# Redesigning a nanobody against a ParE-like toxin

A tryptophan sits on a strand of the target, a bacterial ParE-like toxin domain-containing protein. It shares the site with a neighbouring tyrosine and with helices and loops bearing both hydrophobic and charged side chains.

Target sequence: MQSRTTRQFWRLFRDLPFPAQRDAKRAYRLFQSNPAHPGLQFKRLEGEDNIYSVRIGLEYRALAVMKKDRVVWYWIGGHSEYDHLV

Starting nanobody: QVQLVESGGGLVQAGGSLRLSCAASRRTSDLAEAAWFRQAPGKEREFVAKIIISVEFTTYGDSVKGRFTISRDKGKNTVYLQMDSLKPEDTAVYYCAARDIYYSGGSSGTYEYWGQGTQVTVSS

A model of the two together, with the target as the first chain:
Amino acid sequence: MQSRTTRQFWRLFRDLPFPAQRDAKRAYRLFQSNPAHPGLQFKRLEGEDNIYSVRIGLEYRALAVMKKDRVVWYWIGGHSEYDHLV
Amino acid sequence: QVQLVESGGGLVQAGGSLRLSCAASRRTSDLAEAAWFRQAPGKEREFVAKIIISVEFTTYGDSVKGRFTISRDKGKNTVYLQMDSLKPEDTAVYYCAARDIYYSGGSSGTYEYWGQGTQVTVSS
């Protein structure tokens, strides 16, 4: 499974606290080796066919769209911001 | 603060086509997503289409799927709704909505910015 990121994702990433940035990098490496790892909670959003989320540490999540066999990460942010939007 | 202005509404015969425009006061690349909603008299506002701008991923309401297309123009800070095969049931005020990049393009229907709407009337 190929993984891509958007310019917007990196804008949001750089606004995160450094510990969250570290956790995001760890989650990315884990995703590349095993997308099914239970710590990631990689799952499709309810009501969406092609939008997925992962858990990043205790307080953060990232969102991606699935295009064929390519995952494109477009958003990262705090869990409360995620819950407010979904 | 983003201001949104819809245009392109009007009267059209059933089976016809119309393209709505939503001009944004800031670059659309500064928006996480844009959407179109519609509301006919006496009915609840209905989701029509959305676009997650950074990936240009589109989602449509069941009643318009296959007939309407949402898109955007990077150079003009504009989001479009191409409406084909129009039916009298499509008669409504159409609203453009958007949200900032700091909020996700998830399944939430909450939007920060709204236009004033443009009337579309489809005659039989």

Every structure and effect here comes from computational prediction rather than measurement. Numbering runs sequentially along each chain. Each mutant is made from, and compared with, the best design so far, called the reference.

## 1. V55F+Y103E

Let's talk about V55F+Y103E. It is predicted to hurt binding badly. In the reference, Val55 in CDR2 rests against target Val65 and Val72, and Tyr103 in CDR3 against target Leu85. The mutant cannot be placed reliably, so crowding at 55 and charge beside a leucine remain only possible causes.

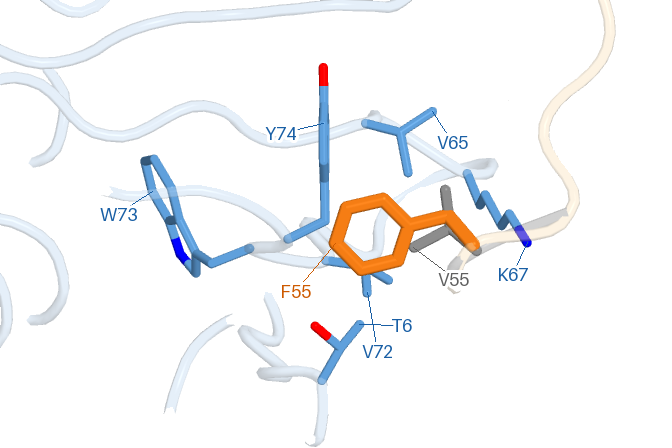
V55F laid onto the reference pose near target Val65, Lys67 and Val72, with the old side chain gray, the new one orange and target residues blue. These views use one predicted model apiece and draw its polar contacts as dashes; some don't hold up in repeat predictions, and the text doesn't count them.

## 2. F57G+T59R

Put simply, F57G+T59R is expected to make the binder stick far less tightly. In CDR2, Phe57 covers target Asn50 and Val65, while Thr59 has no lasting contact. Removing the ring plausibly costs packing, but no dependable pose emerges to confirm it.

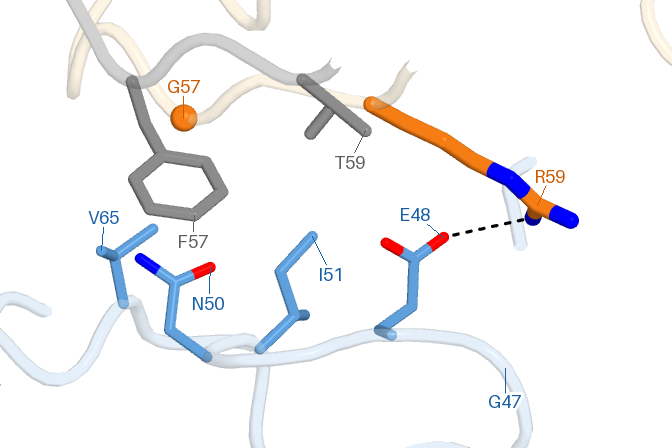
F57G+T59R with target Glu48, Asn50 and Val65.

## 3. A32V+S107D+S108Y

From what the model says, A32V+S107D+S108Y likely has little effect on binding. The pose shifts. Where Ala32 in CDR1 only grazes target Gln8, valine meets target Tyr74 and Trp75. In CDR3, Tyr108 newly reaches target Leu45 and Leu63, and Asp107 stays peripheral. Binder Ser104 leaves target Trp75, perhaps offsetting these gains. The reference stays.

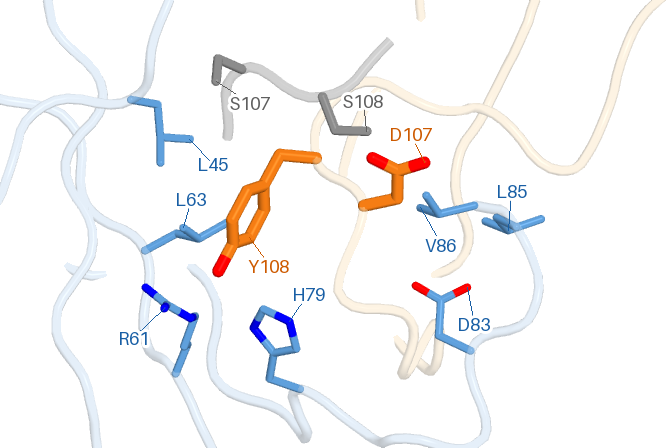
S107D+S108Y near target Leu45, Leu63, Asp83 and Val86, with the old binder laid onto the new pose.

## 4. S29E+V55Q+I101L

Consider S29E+V55Q+I101L. It sharply weakens predicted binding and leaves no trustworthy pose. In the reference, Ser29 in CDR1 brushes target Arg11, and Ile101 in CDR3 lies against target Gln8. A polar glutamine at 55 may suit the target's valines poorly, though any of the changes could be responsible.

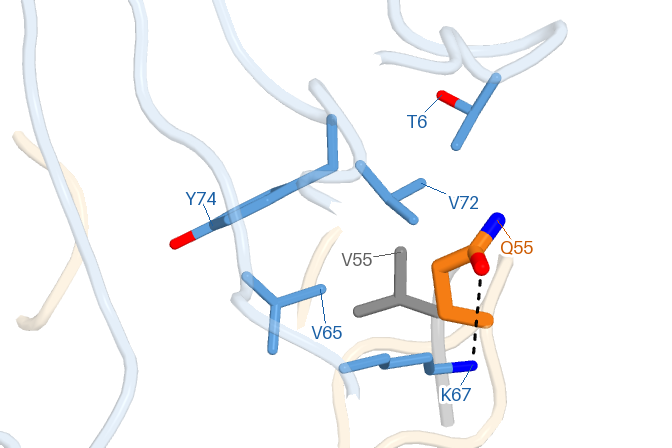
V55Q with target Val65, Lys67 and Val72.

## 5. R99Y+Y102V

In short, R99Y+Y102V makes the modelled grip much looser. Binder Arg99 hardly reaches target Leu85, but binder Tyr102 leans on target Leu12 and hydrogen-bonds to target Asp15. Valine cannot make that bond, which may matter, although the mutant's placement is too uncertain to tell.

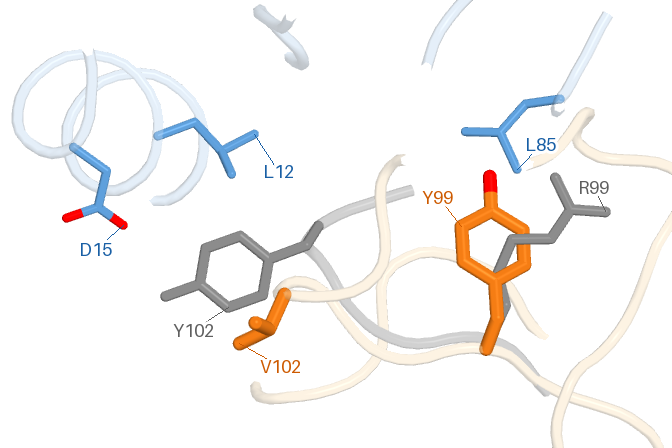
R99Y+Y102V laid onto the reference pose beside target Leu12, Asp15 and Leu85.

## 6. V55A+G106R

According to the model, V55A+G106R likely leaves binding about the same. Binder Ala55 gives up packing with target Val65 and Val72 but keeps the backbone hydrogen bond to target Lys67. In CDR3, Arg106 replaces glycine's glancing contacts with packing on target Val86. The valine at 55 may be dispensable, or its loss compensated. Neither change is kept.

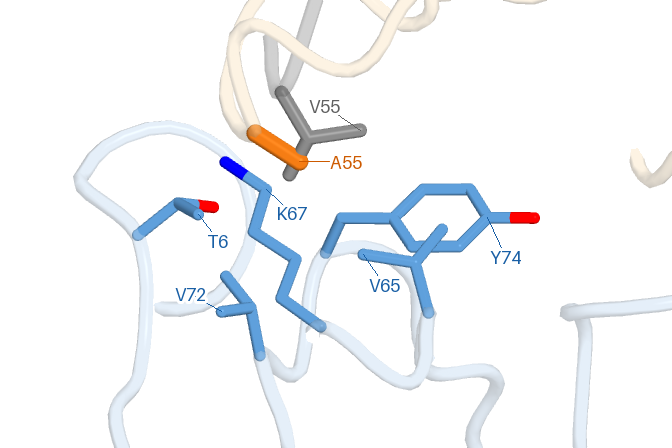
V55A with target Val65, Lys67 and Val72.

## 7. S104P+S107R

Let's look at S104P+S107R. It hardly changes predicted binding. Binder Pro104 retains serine's contacts with target Trp75 and Leu85 and adds target Leu63, while binder Arg107 settles against target Gly47 and Glu48. The extra contact brings no evident benefit, and the starting design remains the reference.

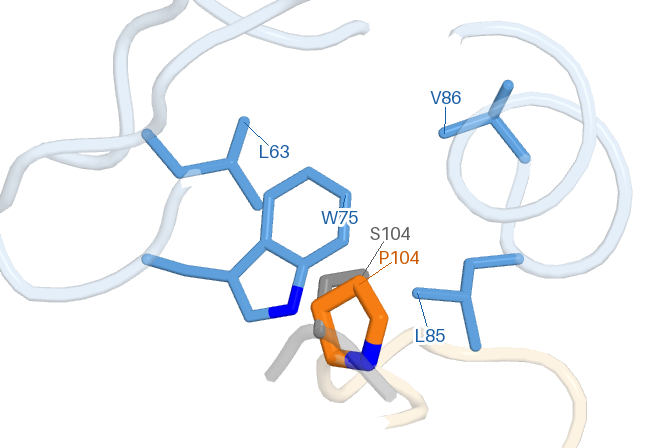
S104P with target Leu63, Trp75 and Leu85.

## 8. A32S+S104T+S107R

Put simply, A32S+S104T+S107R is predicted to make the binder stick far more tightly. Binder Thr104 keeps target Trp75, trades target Leu85 for Leu63 and Tyr82, and forms a backbone-to-backbone hydrogen bond with target Glu81. Binder positions 32 and 107 only skim the target, before and after. Threonine's branched side chain may fill space and steady the loop, but its effect is not isolated. This mutant becomes the reference.

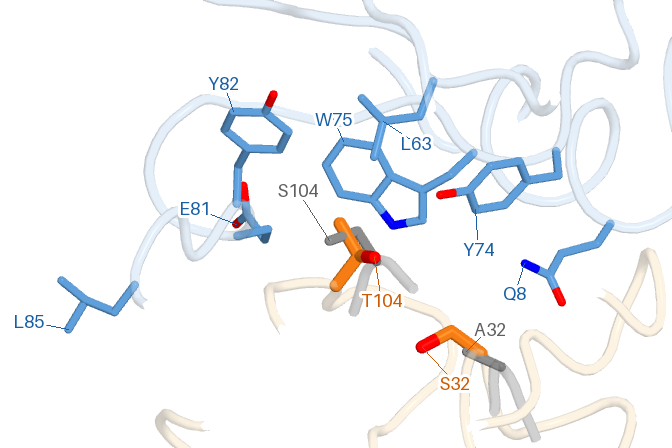
A32S+S104T with target Gln8, Leu63, Trp75, Glu81 and Tyr82.

## 9. S32L+I101M

From what the model says, S32L+I101M likely enhances binding. Unlike serine, binder Leu32 reaches target Tyr74, Trp75 and Leu85, a patch suited to a hydrophobic side chain. Binder Met101 keeps target Gln8 and Leu12 and adds Arg11, but lacks isoleucine's backbone bond to target Trp75.

The pose shifts, and the backbones of binder Ser29 and Leu31 now bond to target Gln8, while binder Thr104 leaves target Leu63 and Trp75. Both changes carry forward.

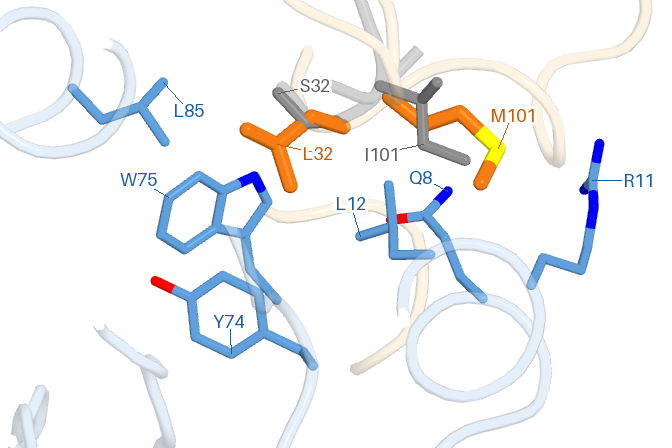
S32L+I101M with target Gln8, Arg11, Leu12, Tyr74, Trp75 and Leu85.

## 10. F57L+M101I

Let's talk about F57L+M101I. It hurts predicted binding. Binder Leu57 touches target Asn50, Ile51 and Val65, just as phenylalanine does in the reference. Binder Ile101 holds target Gln8 but loses Arg11 and Leu12. Methionine's reach may matter in this pose, though the smaller surface at 57 could also contribute.

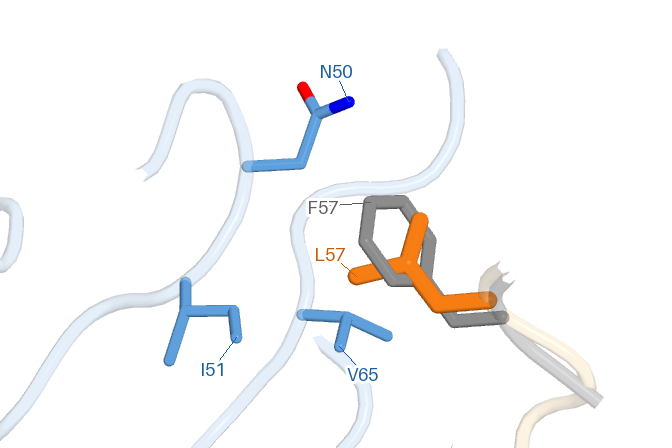
F57L with target Asn50, Ile51 and Val65.

## 11. L32Y+Y102R

In plain terms, L32Y+Y102R is expected to loosen binding greatly. Binder Tyr32 keeps leucine's contacts, adds target Leu63 and hydrogen-bonds to target Tyr74. Binder Arg102 turns the hydrogen bond with target Asp15 into a salt bridge, but sits close to target Arg11. Repulsion there may outweigh the gains, as may losing the bond from binder Leu31 to target Gln8.

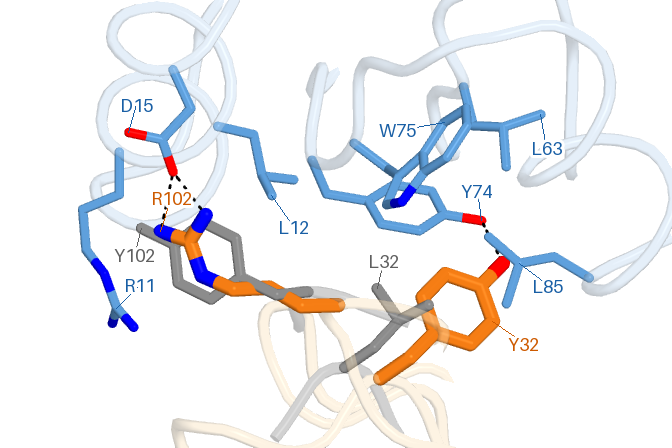
L32Y+Y102R with target Arg11, Asp15, Tyr74 and Trp75.

## 12. L31A+Y103G

The model suggests that L31A+Y103G likely diminishes binding. Binder Ala31 preserves the backbone bond to target Gln8, whereas binder Gly103 loses tyrosine's packing against target His84 and Leu85. That loss, or a floppier CDR3, is the more plausible cause.

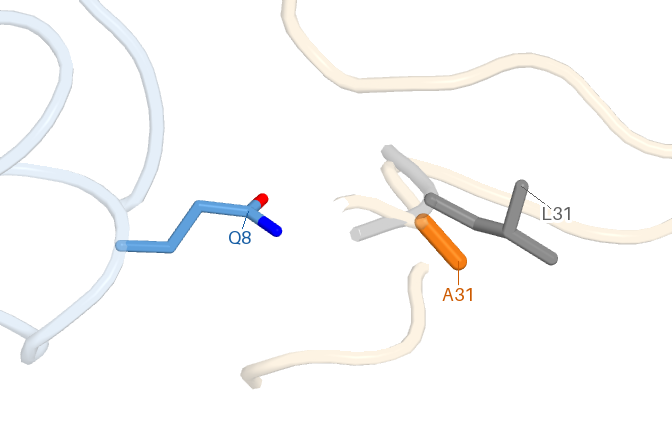
L31A with target Gln8.

## 13. R99I+Y103P

Consider R99I+Y103P. It helps predicted binding. Binder Ile99 lies against target Leu85 as arginine does, but without the charge. Binder Pro103 keeps target Leu85 and exchanges target His84 for Glu81, possibly stiffening the loop in a useful shape. Elsewhere, binder Ser54 gains a hydrogen bond to target Thr6, and binder Val55 leaves target Val65. Both changes enter the reference.

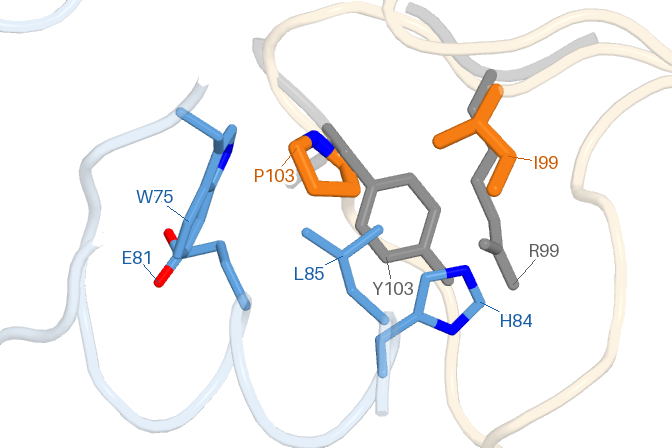
R99I+Y103P with target Glu81, His84 and Leu85.

## 14. S29R+I52V

Put simply, S29R+I52V makes the binder stick less tightly in the model. Binder Arg29 retains the backbone bonds to target Gln8 and Arg11 but brings positive charge near target Arg7. In CDR2, the shorter Val52 still meets target Tyr74, while binder Ser54 loses its bond to target Thr6. Either the repulsion or the lost bond could explain the decline.

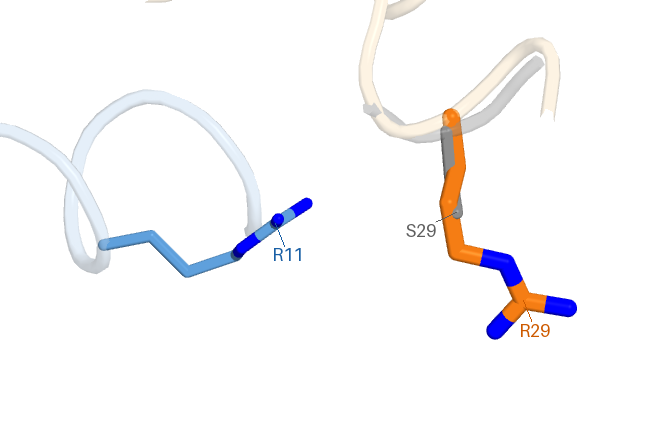
S29R with target Arg11.

## 15. L32M+S54M

From what the model says, L32M+S54M likely diminishes binding severely. Binder Met32 stays on target Tyr74 and Trp75 but misses Leu85. Binder Met54 still touches target Thr6 and Gln8, without serine's hydrogen bond to Thr6. Binder Ser29 also loses its bond to target Arg11. Leucine's branched shape and serine's small hydroxyl may both matter.

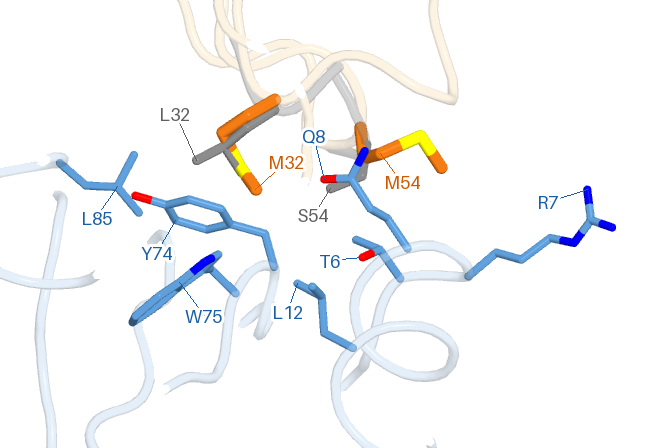
L32M+S54M with target Thr6, Gln8, Tyr74, Trp75 and Leu85.

## 16. I52F+F57L

Let's look at I52F+F57L. It is predicted to hurt binding badly. Binder Phe52 keeps target Tyr74 and adds Ile51, while binder Leu57 keeps target Val65 but loses Asn50. The contacts alone do not explain so large a drop. Both mutants containing F57L decline, suggesting that the ring at 57 is useful, though neither isolates it.

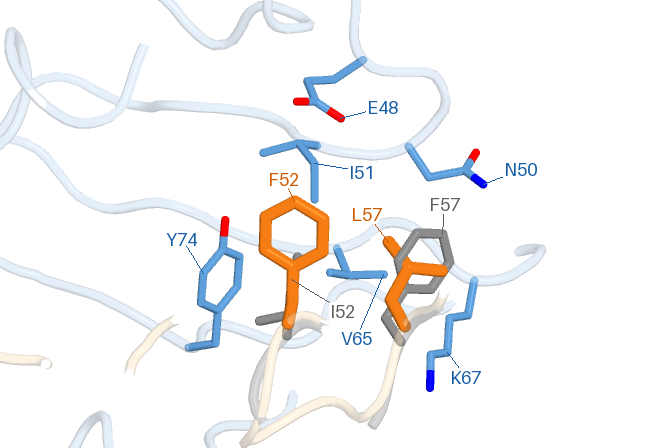
I52F+F57L with target Asn50, Ile51, Val65 and Tyr74.

## The resulting design

Mutant 13 is the best overall, with far better predicted binding than the start. It carries A32L+R99I+I101M+Y103P+S104T+S107R.

Final sequence: QVQLVESGGGLVQAGGSLRLSCAASRRTSDLLEAAWFRQAPGKEREFVAKIIISVEFTTYGDSVKGRFTISRDKGKNTVYLQMDSLKPEDTAVYYCAAIDMYPTGGRSGTYEYWGQGTQVTVSS

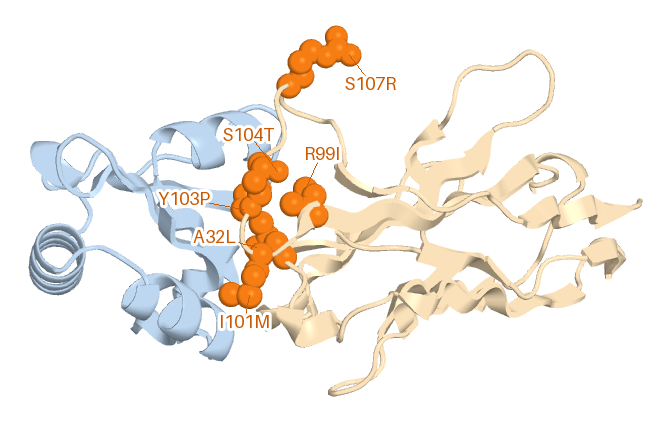
The final complex, with the target pale blue, the binder pale orange and side chains that differ from the start as orange spheres.

## What this target wants

The predictions favor hydrophobic cover for target Tyr74, Trp75 and Leu85, supplied by binder Leu32, Ile52, Ile99 and Pro103. Threonine at binder position 104 accompanies a large gain, though it has no steady contact in the final pose. Because changes come in groups, each single-position preference is an inference.

Along the target helix bearing Gln8, Arg11, Leu12 and Asp15, the favored binder offers a long Met101, a hydrogen-bonding Tyr102, an acidic Asp30 and CDR1 backbone bonds. In CDR2, it keeps a small polar Ser54 for target Thr6, an aromatic Phe57 for target Asn50 and Val65, and a basic Lys50 for target Glu48.

The predictions disfavor new positive charge near target Arg7 or Arg11, glycine at binder positions 57 and 103, and, tentatively, extra bulk at 52, 54 and 55. Added contacts alone do not reliably improve predicted binding.